The target is a CTLH domain-containing protein from Adineta ricciae.

Target sequence: MNIEYFHSYIQVDQYIRQQEFVKCEELLTKLINQNPDVTDTEKAAMTELFRKRIVVYHRLGKYKLALNDVESLMKRNVTLVYNDELFLIQQESIFNCALDEITENLNQSLSPSNRSYFAWLIEFFDSIKSKDVFNEKTFDAVNTKGNAKRKCLF

Starting minibinder sequence: MSKEEGLEKLKKLGPVKFSEKDLEAINKLIEVMANLHAKKKGLSEEEREKVYQKLKETFEETMEEYGNNLEALVIFLEKAKKILSEN

Predicted starting complex, target first:
Amino acid sequence: MNIEYFHSYIQVDQYIRQQEFVKCEELLTKLINQNPDVTDTEKAAMTELFRKRIVVYHRLGKYKLALNDVESLMKRNVTLVYNDELFLIQQESIFNCALDEITENLNQSLSPSNRSYFAWLIEFFDSIKSKDVFNEKTFDAVNTKGNAKRKCLF
Amino acid sequence: MSKEEGLEKLKKLGPVKFSEKDLEAINKLIEVMANLHAKKKGLSEEEREKVYQKLKETFEETMEEYGNNLEALVIFLEKAKKILSEN
């Protein structure tokens, strides 16, 4: 591992602790694009970079990007069964992307004169994304607020 | 505007039918509901699949009653909340 990359890894962890997720995402993306991925040690380091970027994307509400990184982890044989946080991030991201897709398709079907219904539809769908349908207590324990208290994941 | 007022205005515009892509997205919503419920309750894969199939059947029955449209999806989500709270 290049010593320059070692300092960057420390900075990533500092950004996460400070909740500077925009800066953290930019640094993680740079490291993922530039770092070598050939040896077993390099592959393990890359896996940890993806795990951290998934959390950061989720904190930023970038659900499609989080799912792309989950797919990258699964290609690296990382099983979500043993990581409840990543599993719940994946499920929430799928749910939000699916709702966004449905609302986008409905907007494409509506004439410009009907745009007031679009605002109402978005408010309605947003109200169900945080409903009791998902175990609210388990969701909170894995969601941003619960994980921030633990700090055990990275 | 209330949710009831919005639904009545949507009905006046005529039914907006879900495309195949919309129905695929709705199936993803149903799968997520079953997966998260199973995780919360510690359900086996067999039990999770039963919850998934019940939710899927409920959505299909709701579409038959109310149409292949947004109204059916809204009604389904209310039914799904009840199903998951009881199981």

Every structure and every shift in binding described here was computed rather than measured.

For the binder carrying Lys3→Leu and Ile26→Tyr, predicted association was strongly disfavored relative to the starting design. Leu3 lay against the target's Phe124, as the lysine had, while Tyr26 pressed on the target's Ile102, which isoleucine had only grazed. These contacts did not explain the loss.

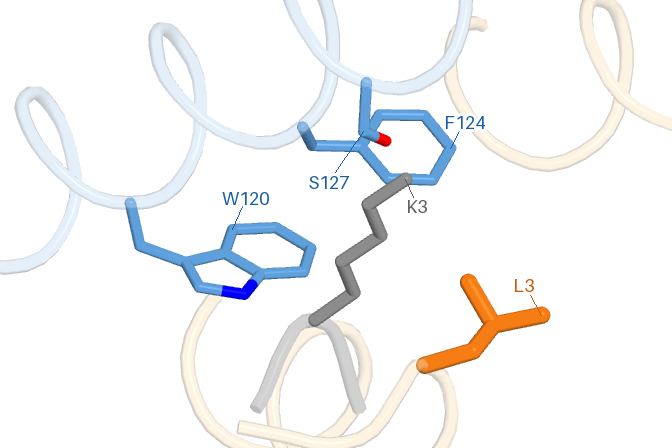
Lys3→Leu, with the old side chain in gray, the new one in orange, and target residues Trp120, Phe124 and Ser127 in blue. These views use one predicted model apiece and draw its polar contacts as dashes; some don't hold up in repeat predictions, and the text doesn't count them.

Together, Asp22→Glu and Lys39→Phe compromised predicted affinity. Glu22 still touched the target's Asn105 but lost the hydrogen bond to it. Lys39 had formed a salt bridge with the target's Asp84 and leaned on its Phe87; the uncharged phenylalanine met its Leu88 instead, and the binder shifted. Either lost polar interaction could have mattered.

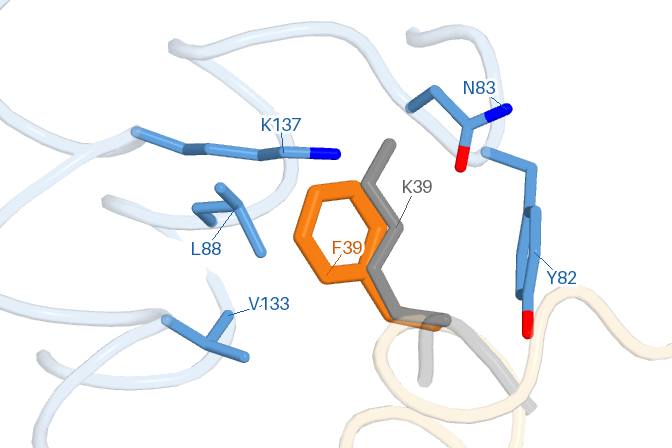
Lys39→Phe near target residues Tyr82, Asn83 and Leu88, with the old binder laid onto the new pose.

With Met1→Asn and Asp22→Tyr, modelled affinity slipped. The binder's first residue let go of the target's Trp120. Tyr22 spread across the target's Ile102, Asn105 and Leu106 but gave up the hydrogen bond, so broader packing apparently did not cover the losses.

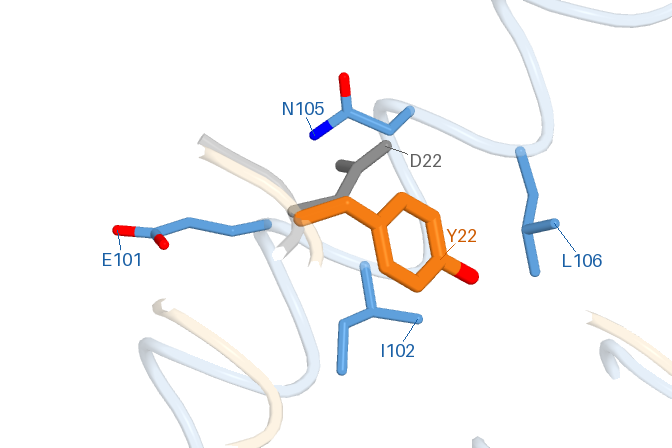
Asp22→Tyr among target residues Ile102, Asn105 and Leu106.

The variant with Lys9→Leu and Leu36→Val looked like a better binder in the predictions. Leu9, in the first helix, kept the contact with the target's Tyr117, perhaps suiting that ring better than a charged lysine. In the second helix, Leu36 had touched the target's Gln91 and Phe134, whereas the smaller valine touched its Leu88 and Gln91. Neither change could be credited alone, and both were carried forward in the best design so far.

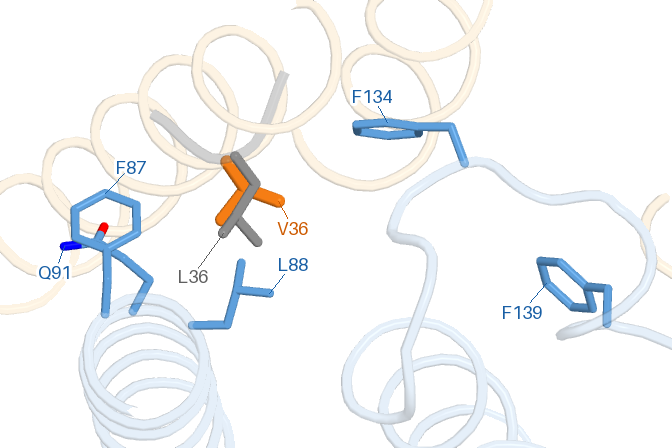
Leu36→Val near target residues Leu88, Gln91 and Phe134.

Computed binding after Lys3→Trp and Lys81→Trp was on par with the best design so far. Position 3 traded a glancing contact with the target's Trp120 for packing against its Phe124. Position 81, without a steady partner beforehand, only brushed the target's Asp132. The two large rings brought no net benefit and were not kept.

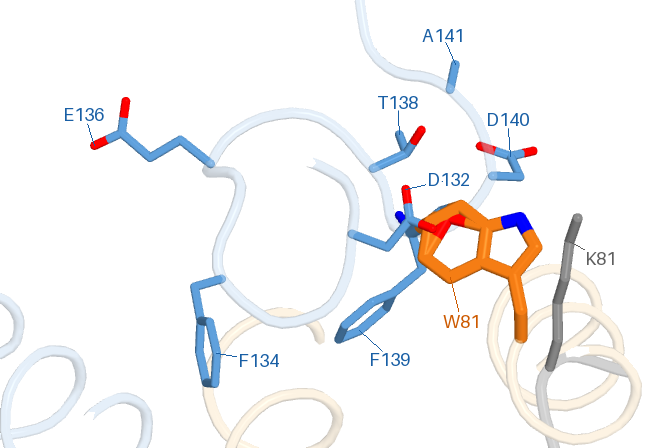
Lys81→Trp near target residues Asp132 and Phe134.

Asp22→Asn was expected to strengthen the complex. The aspartate had hydrogen-bonded to the target's Asn105, while the asparagine bonded to the backbone of its Glu101. The binder's Lys21 and Ala25 also settled against that glutamate, and Ile26 against the target's Ile102. Removing a negative charge beside an acidic residue, while adding a hydrogen-bond donor, plausibly helped. This variant became the best design so far.

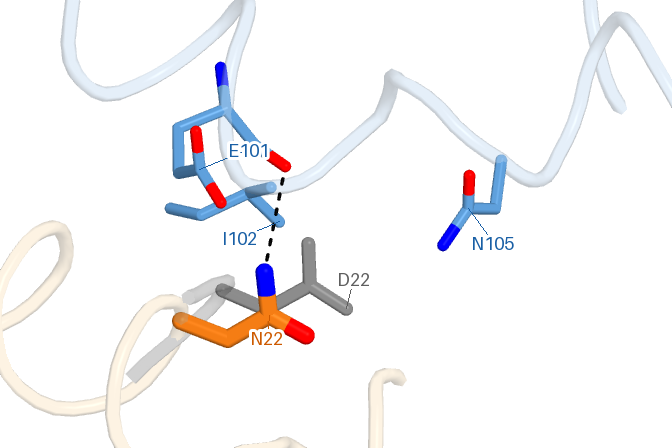
Asp22→Asn with target residues Glu101, Ile102 and Asn105.

For the binder carrying Leu13→Ala and Leu29→Ile, predicted association roughly matched the best design so far. Ala13 lost the target's Leu110 and scarcely reached its Tyr117. Ile29 held on to the target's Phe95, Ala98 and Leu99 but not its Ile102. The remaining nonpolar packing seemed sufficient, though neither change was adopted.

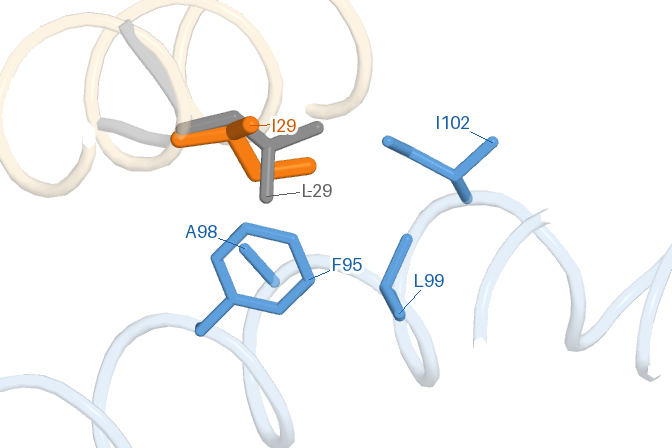
Leu29→Ile with target residues Phe95, Ala98, Leu99 and Ile102.

The pair Ser2→Val and Gly6→Trp severely compromised predicted affinity. Both original residues had skimmed the target's Trp120. Val2 had no steady partner, and Trp6 lay against the target's Trp120 and Phe124, while the binder's Met1 and Lys28 lost their contacts. A bulky ring in place of glycine may have crowded the interface, but it was never tested alone.

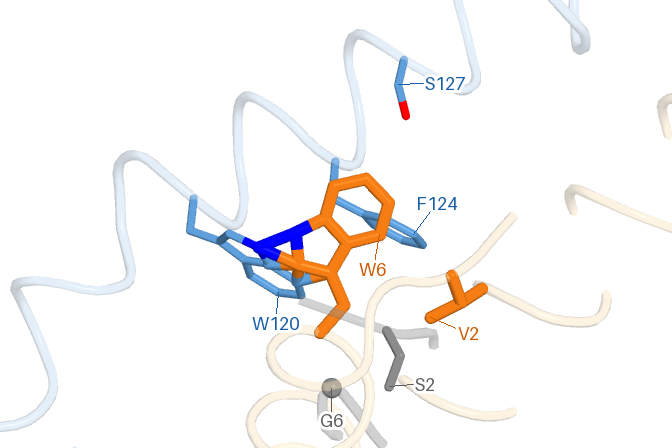
Gly6→Trp and Ser2→Val near target residues Trp120 and Phe124.

With Leu70→Val and Lys81→Arg, both in the fourth helix, modelled affinity was preserved. Valine reached the same target residues as leucine, Leu106 and Leu121. Arg81 gained a salt bridge with the target's Asp132 but dropped the lysine's contact with its Ile128, and the binder's Asn22 lost its hydrogen bond. Gains and losses may have cancelled, and the pair was left behind.

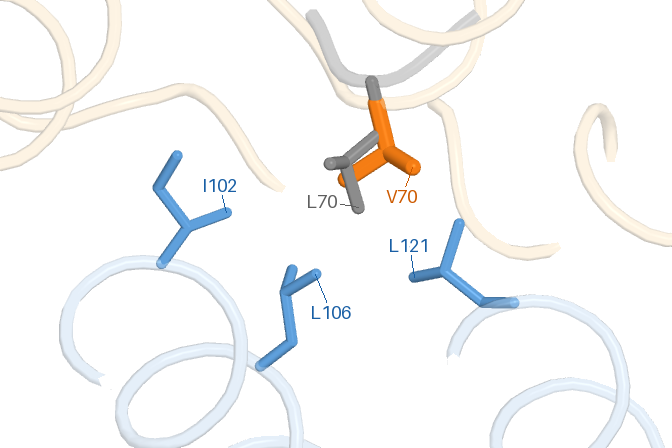
Leu70→Val with target residues Ile102, Leu106 and Leu121.

The Met33→Tyr variant was predicted to be a worse binder than the best design so far. Tyrosine retained methionine's contact with the target's Val133 and added its Phe95. However, the binder's Leu77 and Glu78 came away from the target's Phe124, and the hydrogen bond from Asn22 disappeared. The rigid ring may have been harder to accommodate than flexible methionine.

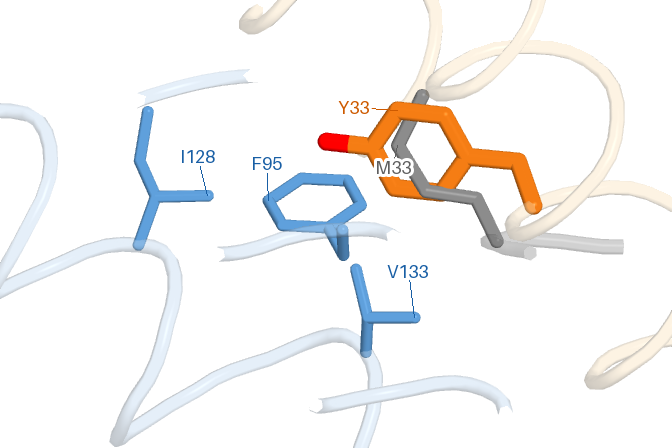
Met33→Tyr among target residues Phe95, Ile128 and Val133.

Computed binding after Leu13→Asn was far worse than that of the best design so far. Leucine had rested on the target's Leu110 and Tyr117, whereas asparagine met its Asn114 and Tyr117. The binder's Lys21, Asn22 and Lys28 also lost interactions. Since alanine had been tolerated here, the likely problem was a polar amide against a largely nonpolar patch.

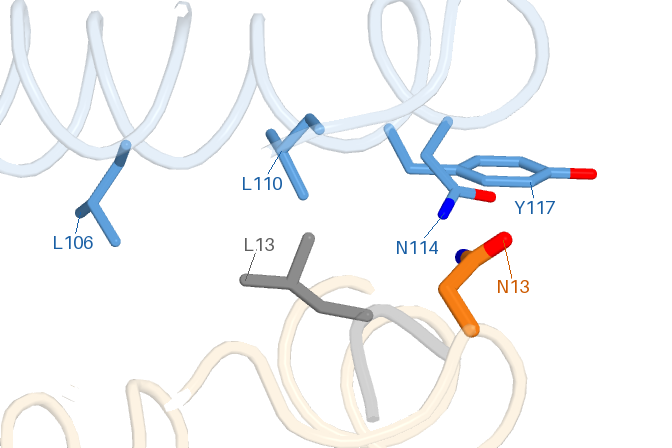
Leu13→Asn near target residues Leu110, Asn114 and Tyr117.

Combining Met33→Tyr with Lys54→Phe was expected to leave the complex about as stable as before. Tyr33 again touched the target's Phe95 and Val133. In the third helix, Phe54 reached the target's Phe154, where lysine had made no lasting contact, and the binder's His37 hydrogen-bonded to the backbone of the target's Leu153. Because Tyr33 alone had hurt, Phe54 seemed to offset its cost. Neither was kept.

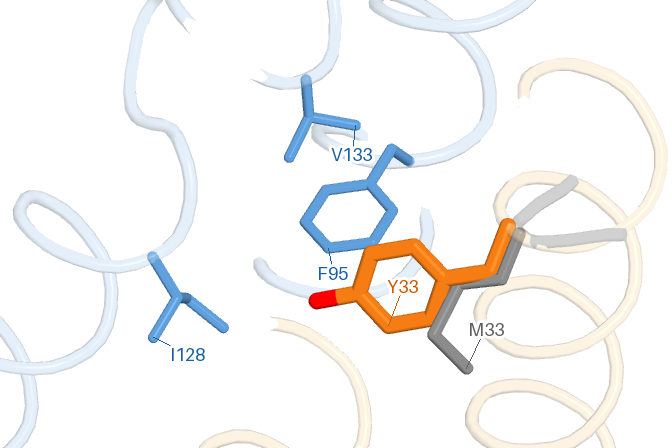
Met33→Tyr beside target residues Phe95, Ile128 and Val133.

For the binder carrying only Lys3→Leu, predicted association was level with the best design so far, which stayed in place. Leucine sat against the target's Trp120, which lysine had merely brushed. This pointed to Ile26→Tyr as the likelier cause of the first variant's large loss, although the surrounding design had since changed.

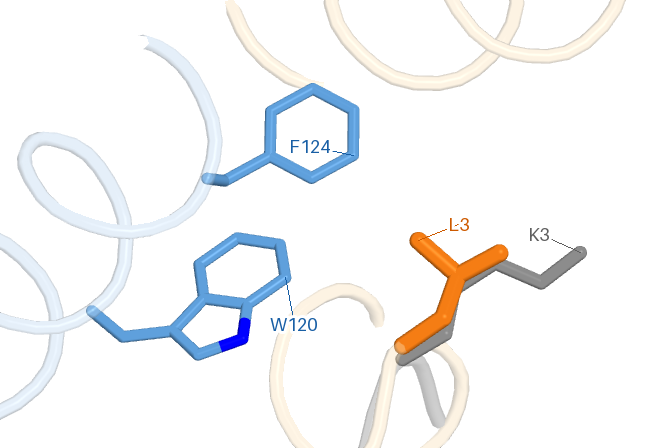
Lys3→Leu with target residues Trp120 and Phe124.

Together, Lys21→Arg and Val74→Leu sharply reduced predicted affinity. Arg21 turned a simple contact with the target's Glu101 into a salt bridge, and Leu74 touched the target's Leu121 as well as its Phe124. Meanwhile, the binder's Asn22 and Ala25 lost hold of that glutamate, and Val32 left the target's Phe134. Either larger side chain might have disturbed the fit.

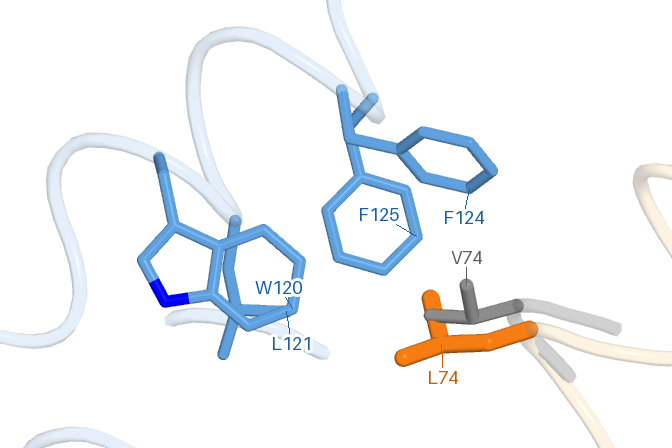
Val74→Leu among target residues Trp120, Leu121, Phe124 and Phe125.

With Leu29→Ile alone, modelled affinity held steady. Isoleucine again kept the target's Phe95, Ala98 and Leu99 while losing its Ile102, suggesting that this nonpolar patch accepted either branching pattern. Leucine was retained.

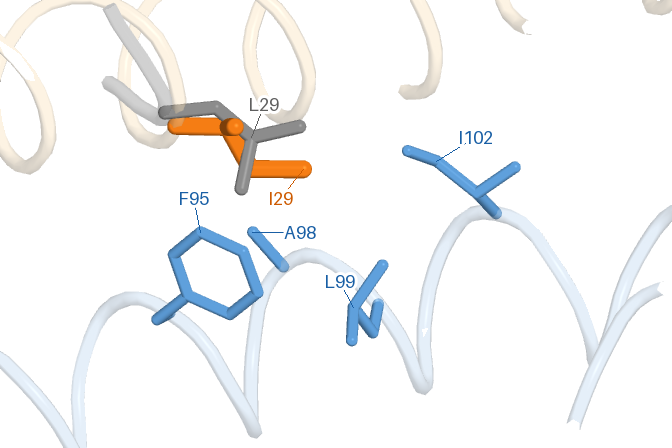
Leu29→Ile beside target residues Phe95, Ala98, Leu99 and Ile102.

In the predictions, the Leu13→Ala variant looked like neither a better nor a worse binder than the best design so far, and it was not adopted. Alanine kept the target's Tyr117 but lost its Leu110, and the binder's Asn22 lost its hydrogen bond. Set beside Leu13→Asn, this suggested that nonpolar character mattered more here than size.

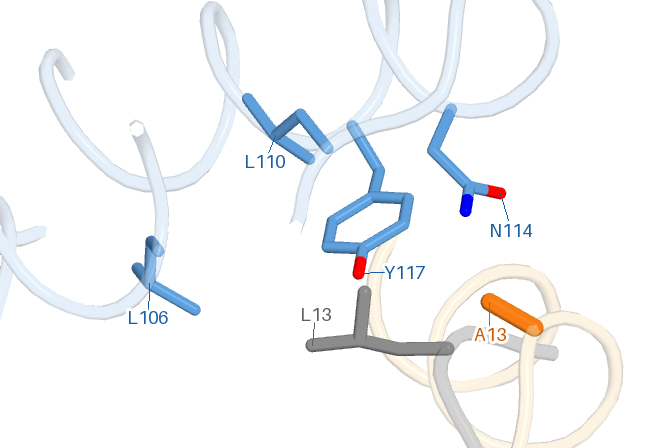
Leu13→Ala near target residues Leu110, Asn114 and Tyr117.

The best design overall carried Lys9→Leu, Asp22→Asn and Leu36→Val. It was predicted to bind far better than the starting design, with a confidently modelled interface.

Final sequence: MSKEEGLELLKKLGPVKFSEKNLEAINKLIEVMANVHAKKKGLSEEEREKVYQKLKETFEETMEEYGNNLEALVIFLEKAKKILSEN

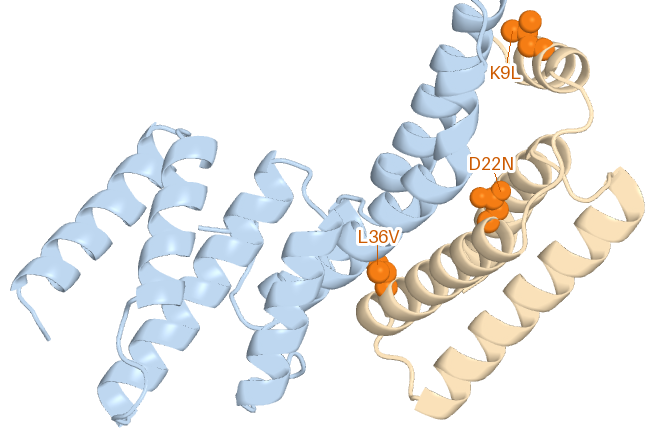
The final complex, with the target in pale blue, the binder in pale orange, and the side chains from Lys9→Leu, Asp22→Asn and Leu36→Val as orange spheres.

Against this target, the predictions favored a broad nonpolar face built from modest side chains. The binder's Leu9, Leu10 and Leu13 covered the target's Tyr117. Its Ala25, Ile26, Leu29, Val32, Met33 and Val36 ran along the target's surface from Ile102 past Phe95 to Phe134, and its Leu70, Leu73, Val74 and Leu77 met the target's Leu121, Phe124 and Phe125. Binder position 13 accepted leucine or alanine, and position 29 leucine or isoleucine.

Among polar residues, the predictions favored a small, neutral asparagine at binder position 22, the only change to help on its own, although its hydrogen bond sometimes vanished without a net penalty. The best design also paired its Asn35 with the target's Gln91, its Lys39 with the target's Asp84, and its Lys40 with the target's Asn135 and Thr138.

The changes to avoid in the binder were asparagine at 13 and tyrosine at 33 on its own. Extra bulk at 6, 21, 22, 26 or 74 and loss of the salt bridge at 39 were also suspect, though each was seen only alongside another change. New contacts often came at the expense of existing ones, so a larger side chain was no guarantee of better predicted binding.